# Designing an antibody Fv against Rof

The target is Rof, a transcriptional antiterminator from Gammaproteobacteria, and the sequence may cover just one domain.

Target: MVTCAQHDYIEIACLYQISVCLELEHGEFVKGIALDTAYDQQKRHCILINTDEGDQWIPIDSLCAMHAMSKNPHFSEIYFQ

Starting Fv: VH: DVQLQESGPSLVKPSQTLSLTCSVTGDSITSEVISWIRKFPGNRLEYMGYVFYFGGTDYNPSLKSRISITRDTSKNQYYLDLNSVTTEDTATYYCANDFRGYWGQGTLVTVSA VL: DIVLTQSPATLSVTPGNSVSLSCRASQSVINVLHWYQQKSHESPRLLIKAASILHSGIPSRFSGSGSGTDFTLSINSVETEDFGMYFCQQRMGFPPTFGGGTKLEIK

Predicted structure:
């Protein structure tokens, strides 16, 4: 369950372009720079991550955790379930 | 599977530098984070610091500027240096990947004259 | 630093009975609270992550609950291999901190 406070951290990560490691459903990890959020054509709220393989849009509802990979004053890790 | 193993001296004299190596093996190309944690006699755990995949570090303020965590990604090895040790630095030292919850088996380091 | 206070310090239990261990944080850690088990001469073993998520390979008799500042680890029907030390850890703030531990021992 993602709370309003947990959603705020996603917006903070994008605002400050924090490097993050996203833990997804099924144990997949995605590393990159948080850039933006938007809704896709299915009206799912997604986060844009710039990875070594290029930009990826990831549904926020698929996130289990967001781990900071750069020092910042806002968070170190956030769990979304 | 990923395995972490600490290595280094078991005995260090006061005022010297404690140097430990964490070797990472398994299917991890590069660990997202490697941290160092120590357990004092009496079961108190202290988080010492970490190094990220991209090289960024952060250190527990309690260790001030005595600590350095570095890495050699070509060897999948991660290093802890703790300067100017005293007997109060006697502990079991662990390396860990915080994101995945993997810990090494630990290595006891005794600081004694 | 965020202080974690674990209680009780020692918990004696007969195998087959159930127990609950408490961890209280000095300020909210939301749900970024993890539980570890550590037996003598072994590394810590992650049991529960994010207050309530059972780690892979951990028996279902372990469960976690709580949010904010109050957290509980529950062990339903304690088995002999469960005796040892239990630590909570927060990773909401830097540095991450650990509780002082609860020793689970045979009654």
């Amino acid at each position: 369950m993602v709370t309003c406070a947990q959603h705020d951290y996603i917006e903070i990560a994008c605002l400050y372009q924090i490097s993050v490691c996203l833990e997804l459903e099924h144990g997949e990890f995605v590393k990159g720079i948080a850039l933006d959020t938007a809704y896709d054509q299915q009206k799912r709220h997604c986060i844009l991550i710039n990875t070594d393989e290029g930009d990826q849009w990831i549904p926020i509802d698929s996130l289990c955790a967001m781990h900071a990979m750069s020092k910042n004053p806002h968070f170190s890790e956030i769990y979304f379930q | 599977d990923v395995q972490l193993q600490e290595s280094g001296p078991s005995l260090v004299k006061p005022s010297q530098t404690l140097s430990l190596t964490c070797s990472v093996t398994g299917d991890s190309i590069t660990s997202e984070v490697i941290s160092w944690i120590r357990k004092f006699p009496g079961n108190r755990l202290e988080y010492m610091g970490y190094v990220f995949y991209f090289g960024g570090t952060d250190y527990n303020p309690s260790l001030k500027s005595r600590i350095s965590i570095t890495r050699d990604t070509s060897k999948n090895q991660y290093y802890l240096d703790l300067n100017s040790v005293t007997t109060e630095d006697t502990a079991t030292y662990y390396c860990a990947n915080d994101f995945r919850g993997y810990w090494g088996q630990g290595t006891l380091v005794t600081v004694s004259a | 630093d965020i202080v974690l206070t674990q209680s009780p310090a020692t918990l004696s239990v007969t195998p087959g009975n159930s127990v609950s261990l408490s961890c209280r944080a000095s300020q909210s850690v939301i749900n970024v609270l993890h539980w570890y088990q550590q037996k003598s001469h072994e590394s810590p073993r992650l049991l529960i992550k994010a207050a309530s998520i059972l780690h892979s390979g951990i028996p279902s008799r372990f469960s976690g609950s709580g949010s904010g500042t109050d957290f509980t680890l529950s062990i339903n029907s304690v088995e002999t291999e469960d005796f040892g030390m239990y630590f909570c850890q927060q990773r909401m703030g830097f540095p991450p901190t650990f509780g002082g531990g609860t020793k689970l021992e045979i009654k």

The site lies mainly on strands, which carry C21, E23, F29, K31, H67 to S70 and E77 to Y79, and on the loop from K71 to S76. Numbering runs sequentially along each chain. Binder residues are marked VH or VL, and unmarked residues are the target's.

At the start, VH aromatics gather around M69, while VL meets the stretch from S76 to Y79. Each design is made from the baseline, the best design so far. All structures and outcomes come from comparing computed models, not from measurement.

1. Judged against the baseline, VH Y50W + VH F99L + VL R91H confers greatly diminished predicted binding. VH Y50 only grazes K71, but VH F99 rests against C21, H67 and M69, and VL R91 forms a salt bridge with E77. Histidine is shorter than arginine and mostly neutral, so it may be unable to keep that bridge. The variant has no reliable placement, and the edits cannot be separated.

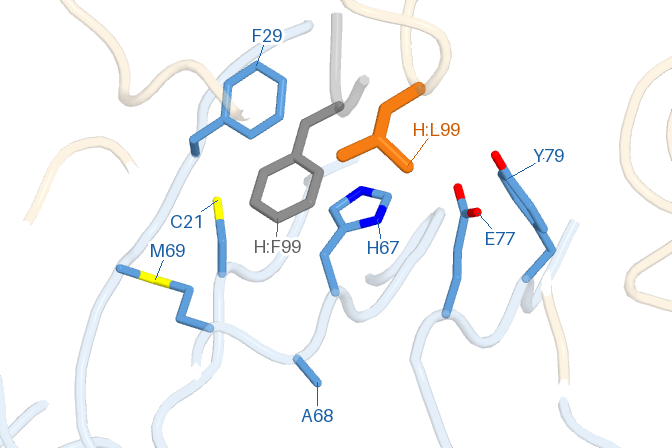
VH F99L near C21, H67 and M69, with the old side chain gray, the new one orange and target residues blue. Only one of the repeated predictions is pictured each time, with dashes for its possible hydrogen bonds; the description keeps to bonds found in a majority of the models.

2. Versus the baseline, the VH Y53F + VH F99L variant is predicted to be much the weaker binder. VH Y53, in CDR-H2, lies against K31 and M69, and phenylalanine keeps its ring but drops its hydroxyl. Again no dependable arrangement emerges. VH F99L is shared with design 1, which makes it a suspect without isolating it.

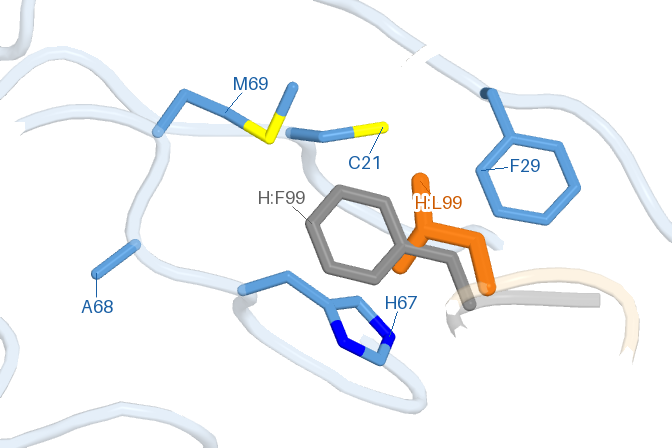
VH F99L beside C21, F29, H67 and M69.

3. With VH R100L + VL A50Y, predicted binding weakens sharply. In the baseline, VH R100 leans on F29 and the small VL A50 sits against Y79. A tyrosine could crowd that close fit, while leucine gives up arginine's reach and charge. With the complex unresolved, both explanations remain guesses.

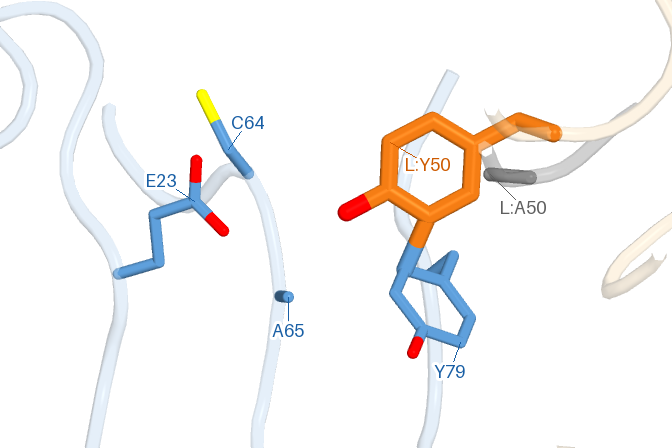
VL A50Y near E23 and Y79.

4. With VH Y53E + VL N31S + VL R91Y, the binder's modelled hold loosens greatly, and its position becomes uncertain. VL N31 only brushes Q6 and Y79, so the other edits look more consequential. One removes the ring against K31 and M69, and the other removes the positive charge paired with E77.

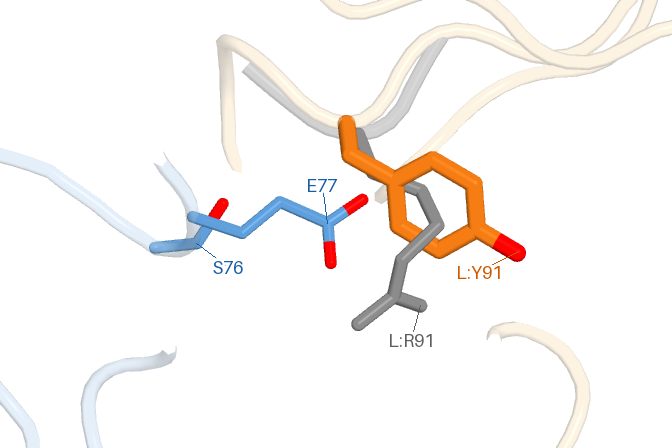
VL R91Y beside S76 and E77, with the variant overlaid on the baseline's pose.

5. Following VH F99H + VL H34W + VL G93L, the target is predicted to be bound about as well as by the baseline. The binder shifts, and VH H99 only skims H67 and Y79. VL W34 keeps the contact with Y79 but loses histidine's hydrogen bond to E77, while VL L93 reaches F75. VH R100 replaces VL K49 as the salt-bridge partner of E23, and VH F54 replaces VH E32 against K31. Gains and losses seem to cancel, and the baseline stays.

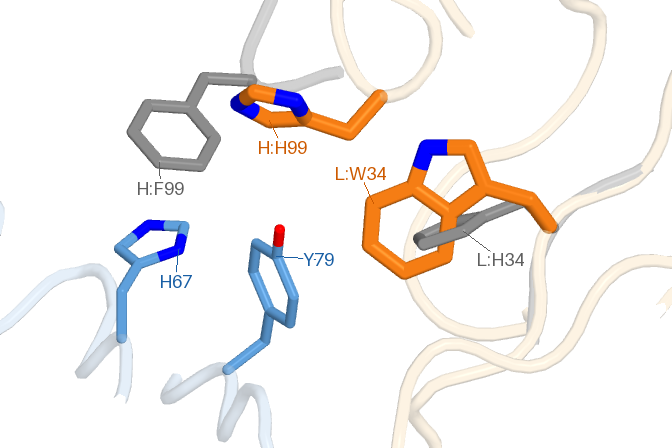
VH F99H + VL H34W near H67 and Y79, with the old binder overlaid on the new pose.

6. VH Y53W + VH D58T is expected to make the Fv a looser binder than the baseline. Threonine cannot maintain the salt bridge from VH D58 to K71, and tryptophan needs more room than tyrosine beside K31 and M69. The model finds no trustworthy fit to show which matters.

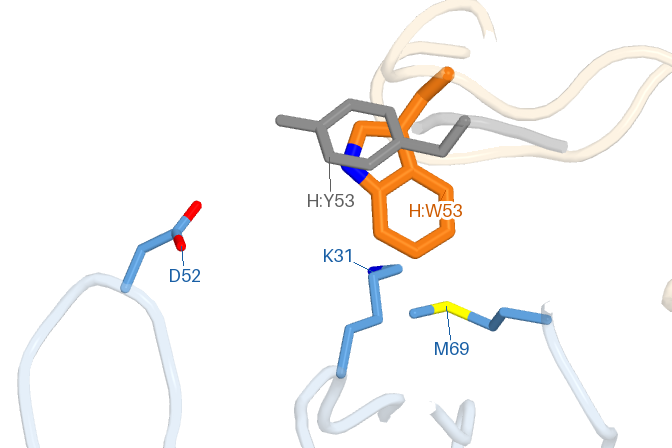
VH Y53W among K31, D52 and M69.

7. Judged against the baseline, VL M92L + VL G93I confers improved predicted binding, and both CDR-L3 edits carry forward. VL L92 gives up methionine's contacts with Y9 and I78 but hydrogen-bonds to S76, backbone to backbone. VL I93 lightly meets P73, H74 and F75, where glycine grazed S76. These contacts do not explain the gain, although replacing a flexible glycine may steady the loop.

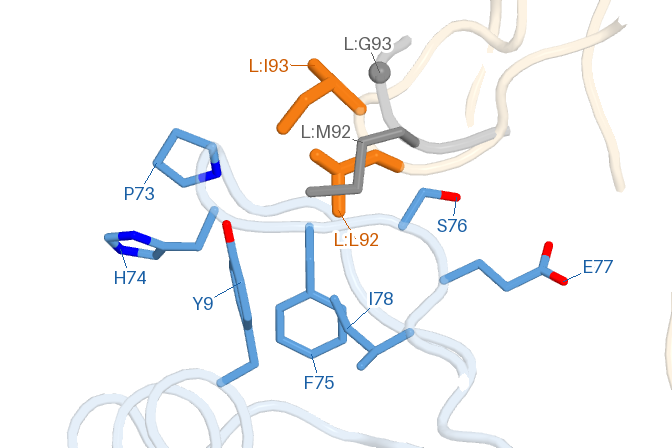
VL M92L + VL G93I near Y9 and the stretch from P73 to I78.

8. Versus the baseline, the VH F99R + VL N31R variant is computed to be a far weaker binder. VH F99 now contacts C21 and H67, a largely uncharged patch where burying arginine could be costly. VL N31 is peripheral, just reaching Q6, Y79 and Q81. No clear binding mode remains to tell the two edits apart.

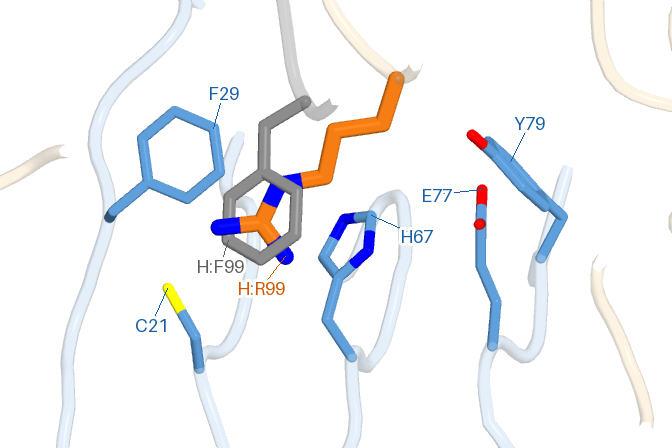
VH F99R near C21, F29 and H67, with the variant overlaid on the baseline's pose.

9. With VL V32K + VL L92M, predicted binding falls steeply, and the Fv cannot be placed reliably. VL V32 fits against E77 and Y79. Lysine might seem a natural partner for E77, but VL R91 already pairs with it, and a long charged chain may not fit. The starting design accommodates VL M92, so suspicion leans toward VL V32K.

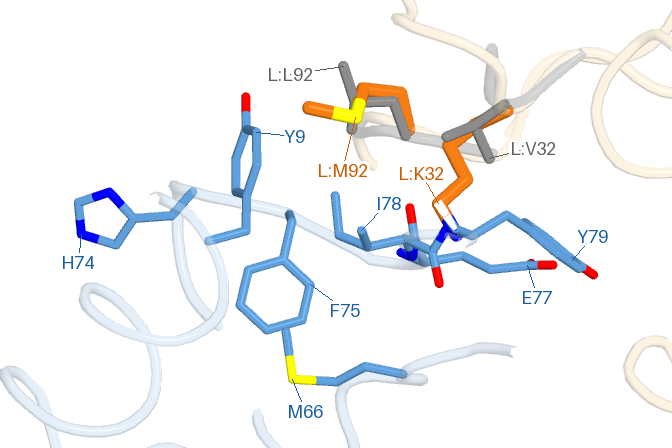
VL V32K + VL L92M near Y9, E77, I78 and Y79, with the variant overlaid on the baseline's pose.

10. With VH R100P + VL H34Y + VL I93T, the modelled grip slackens greatly, leaving no well-defined complex. Proline constrains CDR-H3 where VH R100 meets F29. Tyrosine may disturb the hydrogen bond from VL H34 to E77, though design 5 loses that bond without a net cost. Threonine makes the light contact with P73 to F75 more polar. Any of them could contribute.

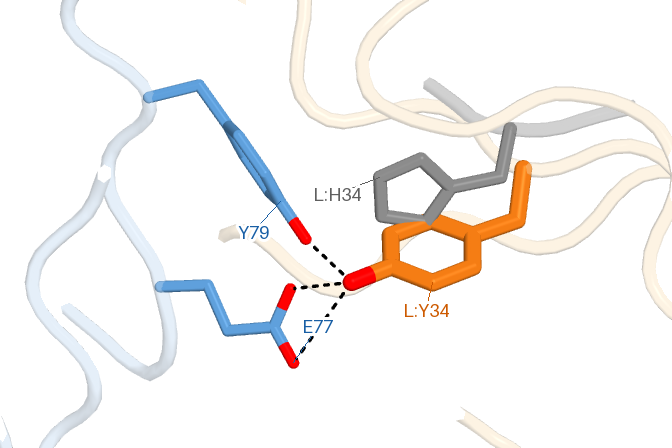
VL H34Y beside E77 and Y79.

11. Following VH F99I + VL R91K, the target is predicted to be bound better than by the baseline, and both edits are kept. VH I99 retains H67 and trades C21 for F29, suggesting that a compact, branched hydrophobe suits this patch. VL K91 preserves arginine's salt bridge and backbone hydrogen bond with E77. VH E32 also gains M69, while VH F52 loses A68. Neither edit can take the credit alone.

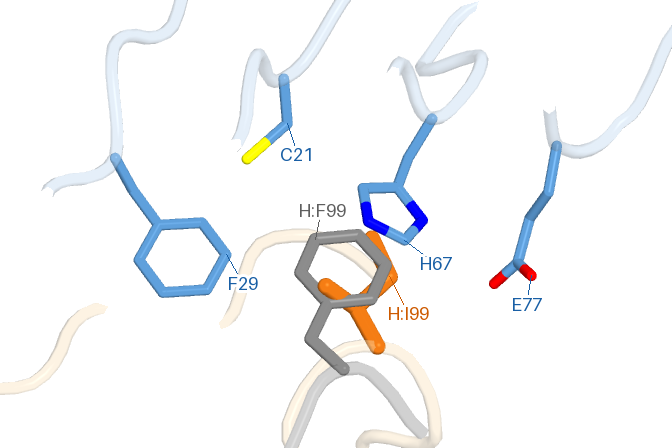
VH F99I among C21, F29, H67 and E77.

12. VH R100F + VL K91R is predicted to make the Fv a looser binder than the baseline. VH F100 still touches F29, and VL R91 makes the same contacts with E77 as lysine. The visible losses lie elsewhere: VH E32 leaves M69, and the salt bridge between VL K49 and E23 breaks. Keeping an edited residue's own contacts does not guarantee keeping the rest.

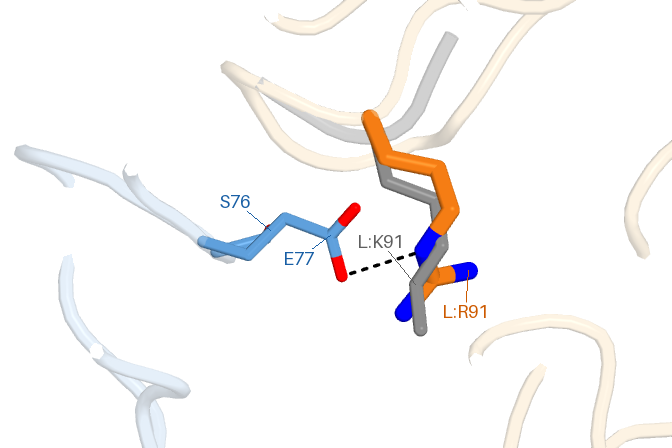
VL K91R beside S76 and E77.

13. Judged against the baseline, VH R100F + VL F94W confers diminished predicted binding. VH F100 again meets F29, VL W94 grazes S76 as phenylalanine does, and VH E32 again loses M69. The repeat suggests that a ring is no substitute for VH R100, even beside an aromatic, although the local contacts do not show why.

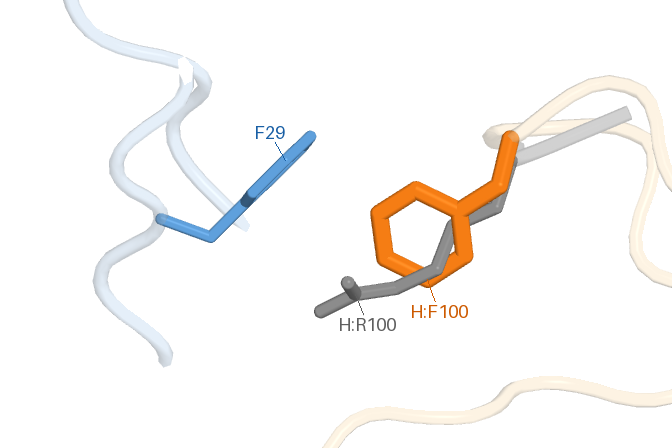
VH R100F beside F29.

14. Versus the baseline, the VH F54T + VH G56E + VH D58Y variant is expected to be the stronger binder, and it becomes the baseline. VH T54 retains only a light touch on S19 and M69, and VH E32 loses K31 and M69. However, VH E56 reaches S70, where glycine had no steady contact, and VH Y58 lies against K71 without aspartate's salt bridge. That bridge thus looks dispensable, perhaps because a ring can cover lysine's hydrocarbon stem.

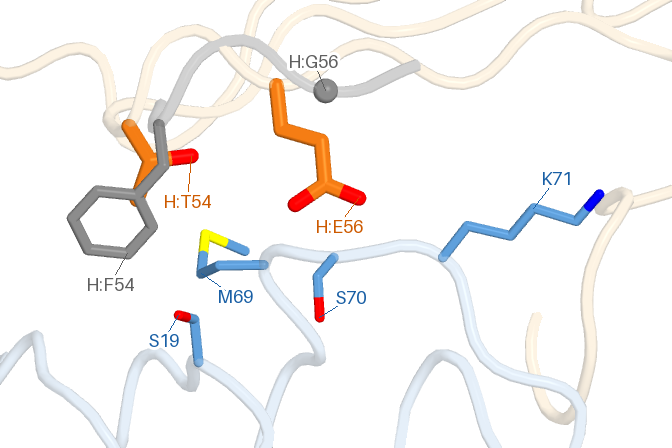
VH F54T + VH G56E near S19, M69, S70 and K71.

15. With VH E32D + VL K91R + VL F94W, predicted binding weakens. In this baseline VL F94 nestles among A68, K71, F75 and S76, whereas tryptophan only skims S76, perhaps being too large. VL R91 keeps the bridge to E77 but lacks lysine's hydrogen bond with S76. The shorter VH D32 meets K31 instead of C21, and VH I99 loses F29. The baseline stays.

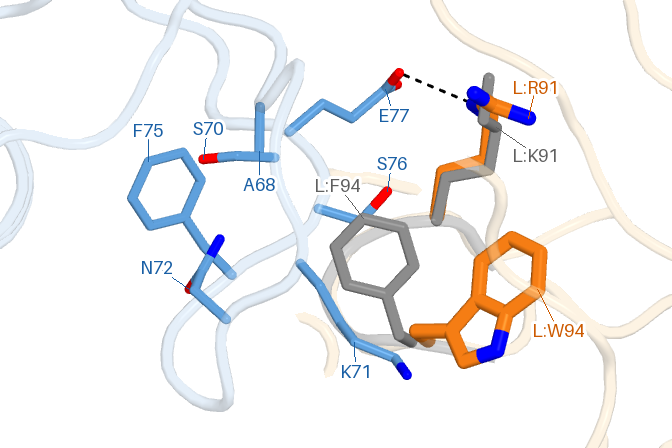
VL K91R + VL F94W near A68, K71, F75, S76 and E77.

The best overall is design 14, predicted to bind far better than the start, with a confidently modelled interface. It carries VH F54T + G56E + D58Y + F99I and VL R91K + M92L + G93I.

Final Fv: VH: DVQLQESGPSLVKPSQTLSLTCSVTGDSITSEVISWIRKFPGNRLEYMGYVFYTGETYYNPSLKSRISITRDTSKNQYYLDLNSVTTEDTATYYCANDIRGYWGQGTLVTVSA VL: DIVLTQSPATLSVTPGNSVSLSCRASQSVINVLHWYQQKSHESPRLLIKAASILHSGIPSRFSGSGSGTDFTLSINSVETEDFGMYFCQQKLIFPPTFGGGTKLEIK

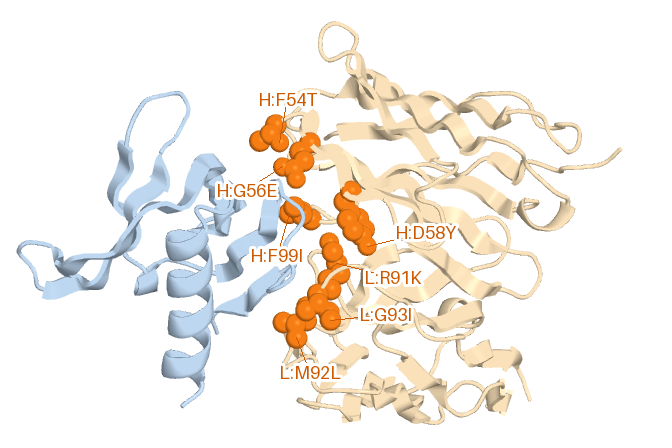
The final complex, with the target pale blue, the binder pale orange and side chains that differ from the start as orange spheres.

What does Rof want from a binder? Since the edits come in groups, preferences at single positions are inferences. On VH, the predictions favor aromatics at 52, 53 and 58 along M69 to K71, with Y53 also meeting K31 and hydrogen-bonding to the G32 backbone. They favor glutamate at VH 56 against S70, isoleucine at VH 99 against F29 and H67, and arginine at VH 100 beside F29.

On VL, they favor positive charges facing the target's acids: K91 for E77 and K49 for E23. VL H34 hydrogen-bonds to E77, while the small VL V32 and VL A50 fit against Y79. In CDR-L3, the favored arrangement has VL L92 bonded to the S76 backbone, VL I93 in place of glycine, and VL F94 tucked beside F75.

The predictions argue against losing the positive charge at VL 91, adding bulk at VL 32, 50 or 94, replacing VH Y53 or VH R100, and putting arginine or leucine at VH 99.